Target, a Gcp-like domain-containing protein from Candidatus Woykebacteria: MKLLIDTREAKVAKITVFKDRKTIAEVVGTSPLITIEKALNKLKLKLTDLDEIDYEKGPGSFTGLKVGAAISNTLNWLLKGKNKFEEPTYE

Starting binder, a 126-residue nanobody (VHH): QVQLQESGGGLVMTGGSLRLSCAVSGRTDSILAMAWFRQAPGKEREFVSGMFGIDGSTYSADSVKDRFTISRDKTKNTVYLQMNSLKPEDTAVYYCAALPPRIRIRLGSASEYDYWGQGTQVTVSS

Predicted structure:
């Protein structure tokens, strides 16, 4: 299971969940954390059920990309204990 | 900004139970994890139990996982630590802590939690 965080557009959070490279949920909201929670609840999933958490790196709004990066990096750190840190691409 | 305030500490006999509360206020929609830590006199602060903010999943240190349970009441913005079968070794100041999203995670750092409460004393007598 893969979760993709898209905050490239300011004040918009699009959360996509994939199973076997197929989209199984897509949820849009304004708060990234609330929108992620809604996507997981819709699928009856926990964070520990995810194999991969990633974010859209750009192009997009500077603030939006930083939010996506921060959430993705912190969740990966929490789930795996040690995670790679990636810088987002800015416009 | 996030503010945390613990309560519910006190004196309890060995084998007894106690429930700690952590009232959370401020920007609560920006918290990825909540955790309880404890610090006994002369020792380093240690992890007790934690909860992911997004899905409510929990895990606890091996030394307490059969006795302590972390839980949450979202309507009251409060996190709890239910402590059962208490032992003198559980005597410590208990802290709640919160982890916000971070762009940079410092590998090997022991204190990645940005927000801490003032602590509440738990004393377990024999």
């Amino acid at each position: 299971m893969k979760l993709l965080i898209d905050t490239r557009e300011a004040k918009v959070a699009k959360i996509t969940v994939f199973k076997d490279r197929k989209t199984i949920a897509e949820v849009v909201g304004t708060s990234p954390l609330i929108t992620i929670e809604k996507a997981l609840n819709k699928l009856k999933l926990k964070l520990t059920d995810l194999d991969e958490i990633d974010y859209e790196k750009g192009p997009g709004s500077f603030t939006g990309l930083k939010v996506g990066a921060a959430i993705s990096n912190t969740l990966n750190w929490l789930l795996k204990g040690k995670n790679k840190f990636e810088e987002p691409t800015y416009e | 900004q996030v503010q945390l305030q613990e309560s519910g500490g006190g004196l309890v006999m060995t084998g007894g139970s106690l429930r700690l509360s952590c009232a959370v206020s401020g920007r609560t929609d920006s918290i990825l994890a909540m955790a309880w830590f404890r610090q006994a006199p002369g020792k380093e602060r240690e992890f007790v139990s934690g909860m992911f903010g997004i899905d409510g999943s929990t895990y606890s240190a091996d030394s307490v996982k059969d006795r302590f349970t972390i839980s949450r009441d979202k309507t009251k913005n409060t996190v709890y630590l239910q402590m059962n079968s208490l032992k003198p070794e559980d005597t410590a100041v208990y802290y709640c802590a919160a982890l916000p999203p971070r762009i940079r995670i410092r590998l090997g750092s022991a204190s990645e939690y940005d927000y801490w409460g003032q602590g509440t004393q738990v004393t377990v007598s024999s």

The site on the target is largely helical. Its helices supply hydrophobic side chains, including L33, I36, L40, L47, I71, L75, W77 and L78, alongside polar E37 and T74. Loops add S31, K46 and the stretch from K84 to P88. Every structure and every gain, loss or tie described here is computed, not measured.

Each trial modifies the best design so far. At first that is the starting nanobody, which has no reliable predicted placement on the target.

Trial 1 tests A33->N in CDR1, which makes the predicted interaction weaker than that of the starting design. Neither form settles into a dependable pose, so contacts cannot explain the cost of the larger, polar side chain.

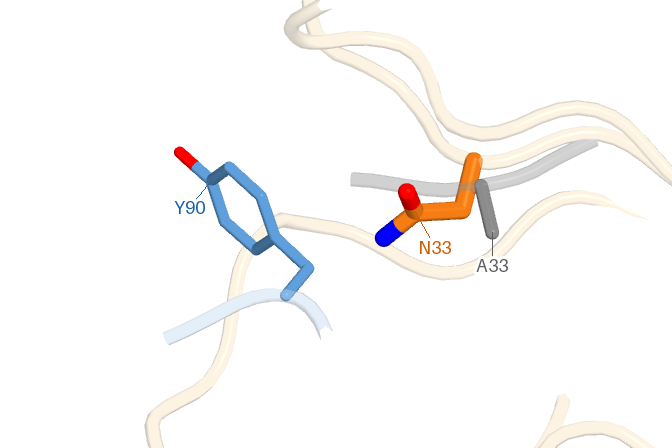
Binder A33->N near target Y90, with the old binder laid onto the new pose, the old side chain in gray, the new one in orange and the target in blue. These views use one predicted model apiece and draw its polar contacts as dashes; a bond that most other predictions lack is treated as absent in the text.

In trial 2, the CDR2 variant D55->L is predicted to perform worse than the starting design. Leucine replaces a carboxylate with a hydrocarbon that cannot form hydrogen bonds. With the placement still uncertain, no particular lost contact can be named.

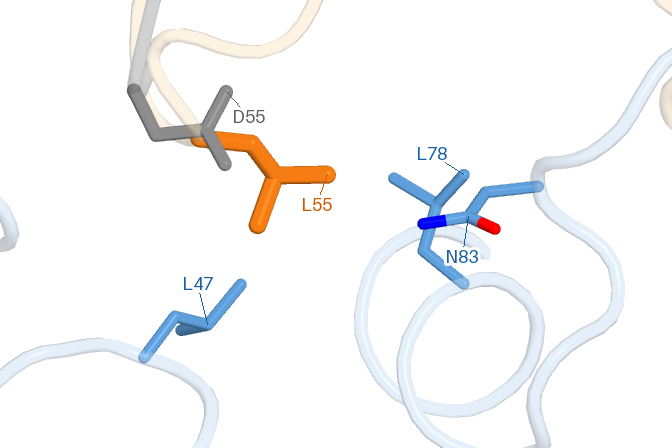
Binder D55->L with target L47, L78 and N83, the old binder superposed on the new pose.

Trial 3 tries D55->Y, and predicted affinity goes down. Again there is no trustworthy pose. Since neither an aliphatic nor an aromatic replacement helps, the small size or charge of aspartate may matter here. D55 stays.

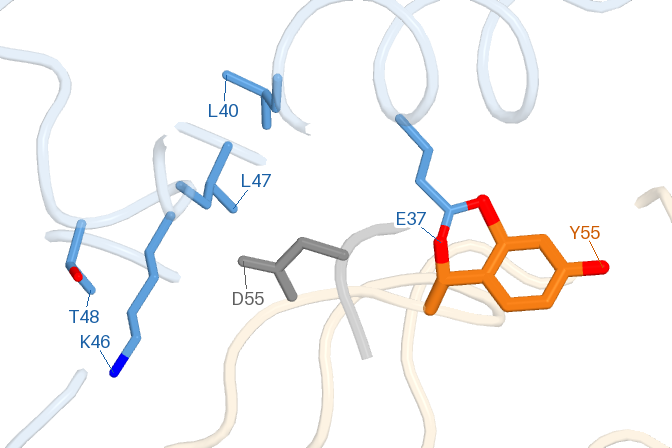
Binder D55->Y with target E37, L40, K46, L47 and T48.

With F52->M in CDR2, trial 4, the nanobody is expected to bind about as tightly as before. A flexible hydrophobic chain can apparently stand in for the ring, although the pose remains unresolved. The substitution is not kept.

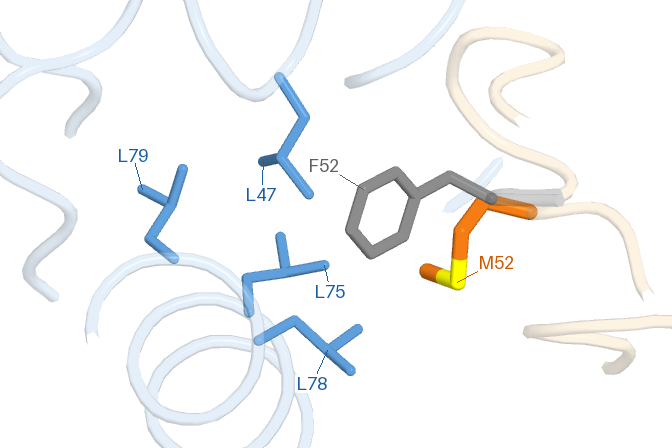
Binder F52->M with target L47, L75, L78 and L79.

In trial 5, the modelled interaction of the F52->Y variant loses strength against the starting design. Tyrosine adds only a hydroxyl to the ring, which suggests that extra polarity or length is unwelcome, but there are no reliable contacts to check this against.

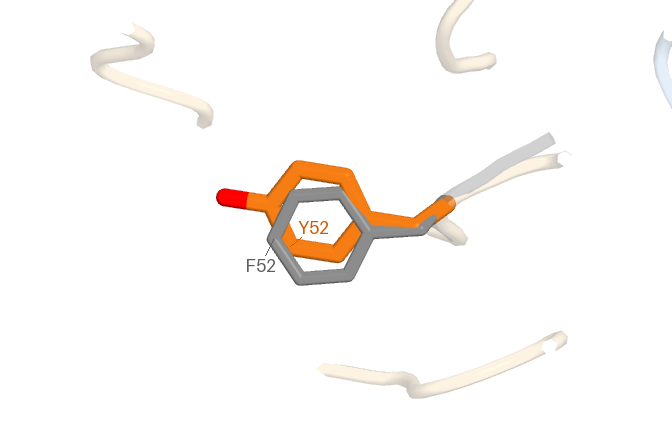
Binder F52->Y, the old binder laid onto the new pose, with no target residue near enough to draw.

Trial 6, E112->D in CDR3, makes the predicted interaction neither stronger nor weaker. The side chain shortens while keeping its negative charge, and the binder still lacks a settled placement. The starting design remains the best so far.

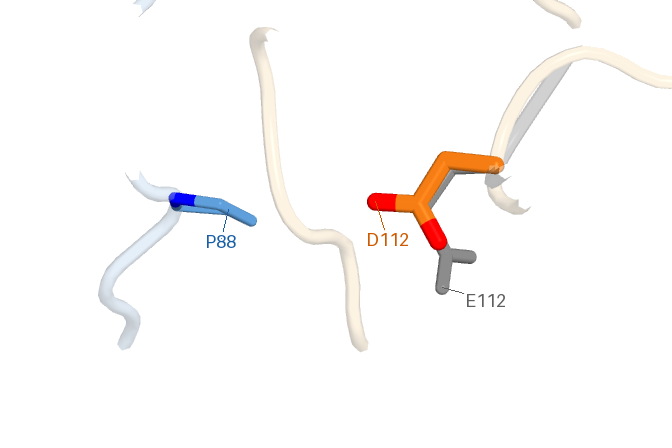
Binder E112->D near target P88, the old binder superposed on the new pose.

In trial 7, the F52->L form is predicted to perform better than the starting design. A credible pose now emerges, in which binder L52 lightly contacts target L47 and L78. A compact, branched hydrophobe plausibly fits beside these leucines better than an aromatic ring or the longer, unbranched methionine. F52->L is carried forward.

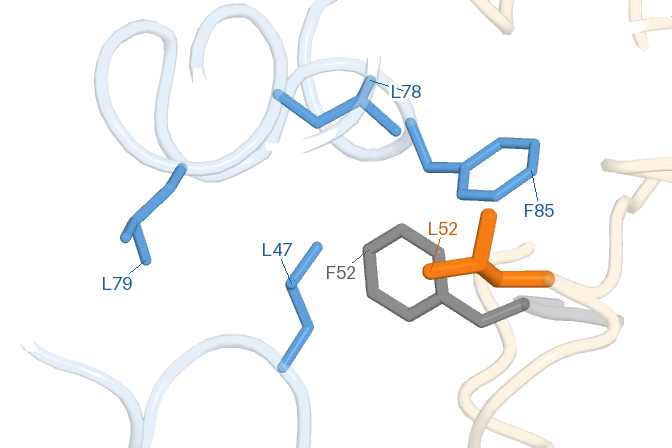
Binder F52->L with target L47, L78, L79 and F85.

Trial 8 combines D55->T/I103->L, in CDR2 and CDR3, and predicted affinity falls sharply. Beforehand, binder D55 rests against target K46, makes a backbone hydrogen bond to it and also bonds to the backbone of target L47. Binder I103 only grazes target N73, T74 and W77. The variant has no dependable pose and is dropped. The closer contacts of D55 make it the likelier source of the loss, but the pair does not separate the effects.

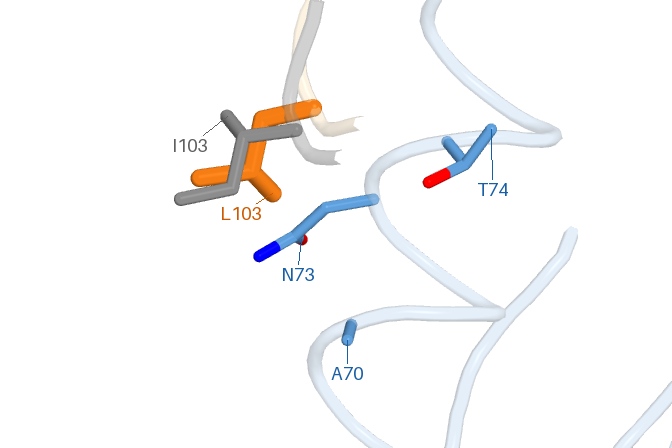
Binder I103->L with target A70, N73 and T74, the variant laid onto the earlier design's pose.

With G53->L in CDR2, trial 9, the nanobody is expected to bind more tightly than the best design so far. Glycine and leucine both make only marginal contact with target E37, so the contacts do not explain the gain. Replacing a flexible glycine may steady the loop that carries binder L52 and D55. The substitution is kept.

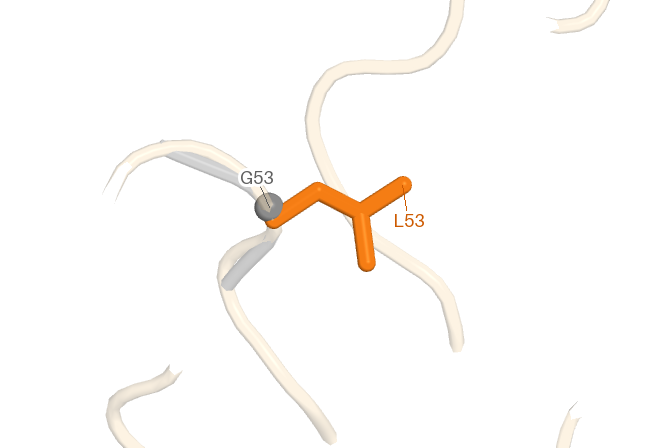
Binder G53->L, with no target residue close enough to be shown.

In trial 10, the modelled interaction of the CDR3 variant P100->V gains strength over the best design so far. Neither residue keeps a consistent contact with the target, so the effect is presumably indirect. Removing the proline ring could let CDR3 adopt a more suitable shape. V100 joins L52 and L53 in the design.

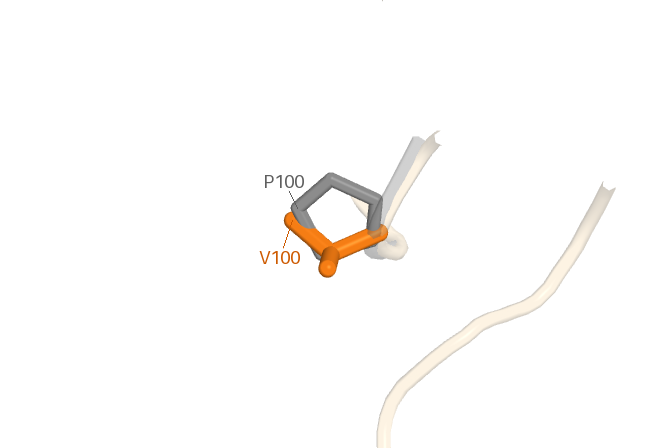
Binder P100->V, with no target residue within drawing range.

Trial 11, L52->S/R104->I, makes the predicted interaction far weaker. In the best design so far, binder L52 sits against target L47, while R104 in CDR3 brushes target W77. After the change, the binder can no longer be placed with confidence. Small, polar serine would be a poor partner for a leucine, but the loss of arginine may also contribute. Neither substitution is kept.

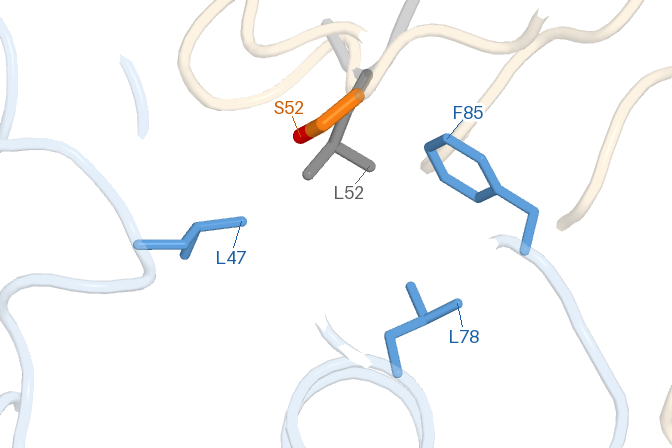
Binder L52->S with target L47, L78 and F85.

In trial 12, the S57->N form is predicted to perform on a par with the best design so far. This CDR2 position just reaches target K46 with either side chain, consistent with a peripheral spot where one small polar residue serves as well as another. S57 stays.

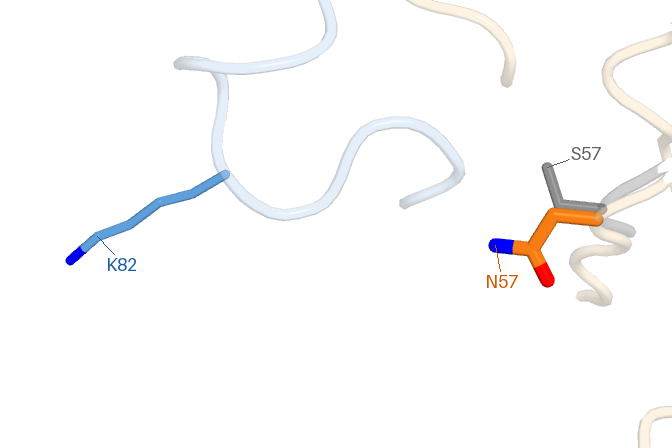
Binder S57->N near target K82.

Trial 13 introduces I103->P in CDR3, and predicted affinity goes up. Isoleucine skims target N73, T74 and W77, whereas proline retains only the light contact with T74. Nearby, however, binder P101 now packs against target T74. Proline restricts the backbone and may hold the loop in a shape that brings this neighbour onto the helix. The substitution is carried forward.

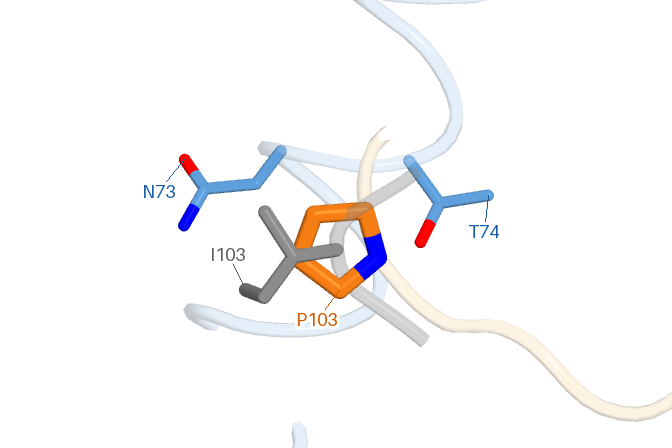
Binder I103->P with target N73 and T74.

With L52->D/L107->T, trial 14, the nanobody is expected to bind much less tightly. Before the change, binder L52 lies against target L47 and K84, and L107 in CDR3 against target L78, K84 and F85. Afterwards no reliable pose remains. Both substitutions put polar groups where leucines meet a largely hydrophobic surface, a plausible cause of the loss, though their shares are unknown. Both leucines stay.

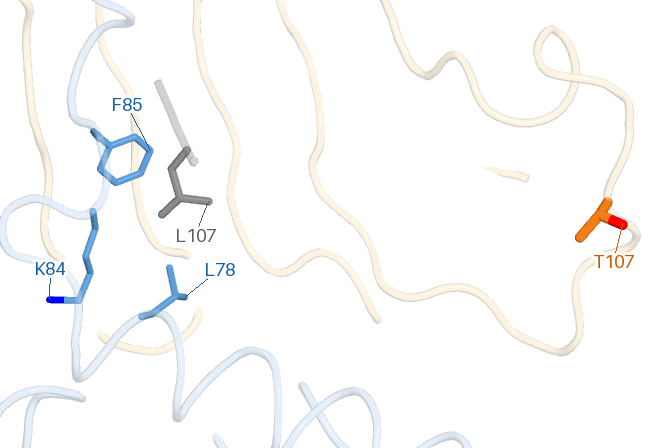
Binder L107->T with target L78, K84 and F85, the variant superposed on the earlier design's pose.

In trial 15, the modelled interaction of the D55->E variant loses a great deal of strength. Glutamate still bonds to the backbone of target L47 and lies against target K46 and L47. However, the backbone hydrogen bond to K46 disappears, as does the packing of binder L52 against target L47. With the charge unchanged, the extra methylene probably pushes CDR2 out of register. Aspartate is retained, and a need for its exact geometry would also fit the leucine, tyrosine and threonine results.

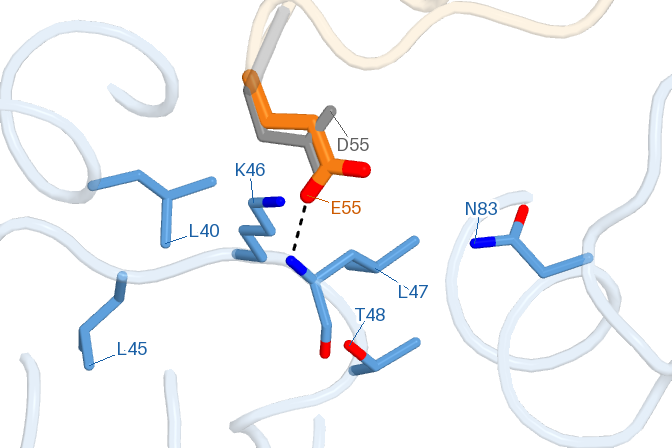
Binder D55->E with target L40, L45, K46, L47, T48 and N83.

Trial 16, L107->I, leaves the predicted interaction about as strong as in the best design so far. The pose shifts nonetheless, and position 107 exchanges its packing against target L78, K84 and F85 for a glancing contact with W77. Binder L32 gains packing against target L33, T74 and L75. Meanwhile binder D29 loses its backbone hydrogen bond to target S31, and binder P101 and I105 no longer press against T74. These changes seem to cancel, and L107 stays.

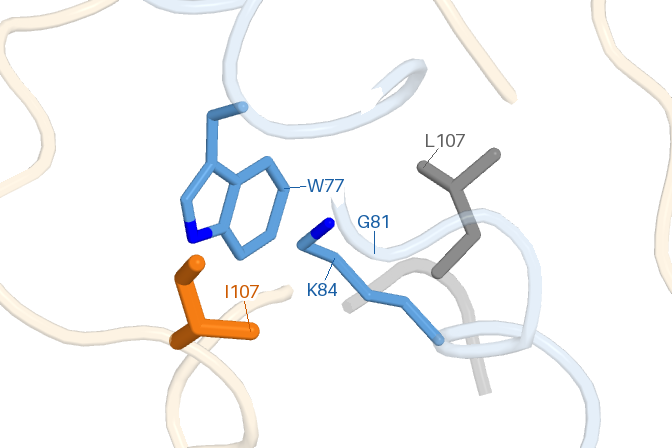
Binder L107->I with target W77, G81 and K84, the old binder laid onto the new pose.

In trial 17, the L53->W form is predicted to perform far worse than the best design so far. Both residues merely graze target E37, so the contacts offer no explanation. Given that leucine improves on glycine, the position may accept a medium side chain but have trouble accommodating a bulky indole. L53 is retained.

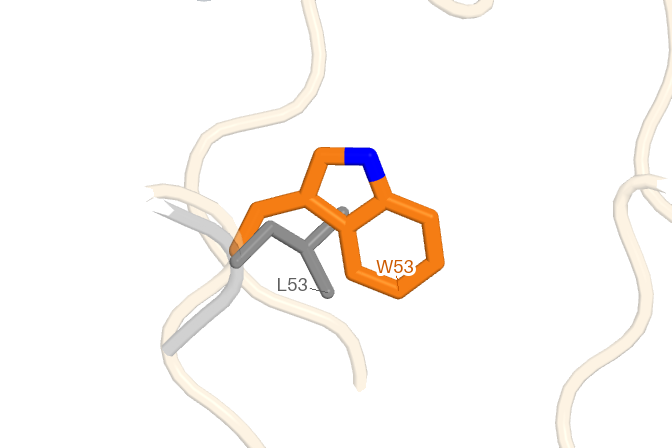
Binder L53->W, with no target residue near enough to appear.

Trial 18 pairs S109->R/E112->S in CDR3, and predicted affinity rises. Neither original residue has a lasting contact with the target. R109 now lightly touches target E86, S112 still makes no steady contact, and binder L32 gains packing against target L75. Adding a positive charge and removing a negative one may suit the acidic target loop around E86 and E87, but neither substitution can be credited alone. Both are kept.

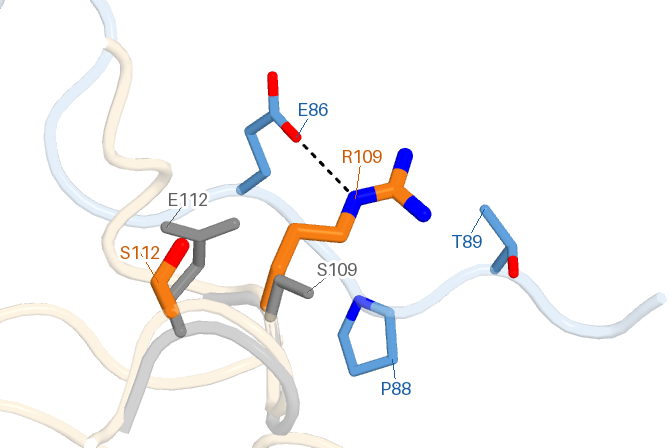
Binder S109->R/E112->S with target E86, P88 and T89.

The best design overall carries F52->L/G53->L/P100->V/I103->P/S109->R/E112->S. It is predicted to bind far better than the starting nanobody, and its interface is modelled with confidence.

Final sequence: QVQLQESGGGLVMTGGSLRLSCAVSGRTDSILAMAWFRQAPGKEREFVSGMLLIDGSTYSADSVKDRFTISRDKTKNTVYLQMNSLKPEDTAVYYCAALVPRPRIRLGRASSYDYWGQGTQVTVSS

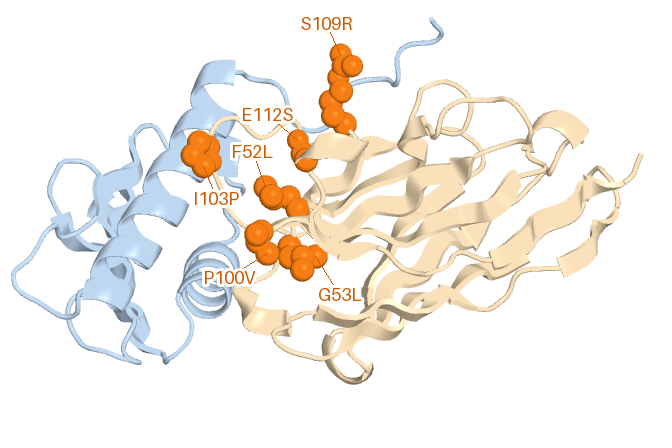
The whole final complex, with the target in pale blue, the binder in pale orange and the side chains that differ from the start as orange spheres.

For this target, the predictions favor hydrophobic coverage of the helices. In CDR2, binder L52 meets target L47, and binder I54 covers target I36, L40 and L75. In CDR1, L32 lies against target L33 and L75. CDR3 sets P101 against target L33, I71 and T74, I105 against target T74 and L78, R104 along target W77, and L107 against target L78 and F85. The binder's aromatic F47 and Y59 also contact target F85.

Polar contacts complete the modelled interface. Binder position 55 favors aspartate, whose short reach appears to suit target K46 and the backbone of L47. Binder D29, D62, R102 and I105 make backbone hydrogen bonds to target S31, E87, T74 and W77 respectively, although D62 also brings a like charge close to E87. The binder's framework R72 and K74 form salt bridges with target E37. Many of these positions are never varied, so their roles rest on the predicted structure alone.

Among the binder positions tested, the predictions favor leucine at 52 and 53, aspartate at 55, valine at 100, proline at 103, leucine or isoleucine at 107, and arginine at 109 together with serine at 112. Several of these hardly touch the target, which suggests that loop shape and overall charge matter alongside direct packing. The predictions argue against replacing D55, even with glutamate, and against asparagine at 33, tyrosine at 52 and tryptophan at 53. Small polar or acidic residues at 52 and threonine at 107 also look unfavorable, though that evidence comes only from paired substitutions.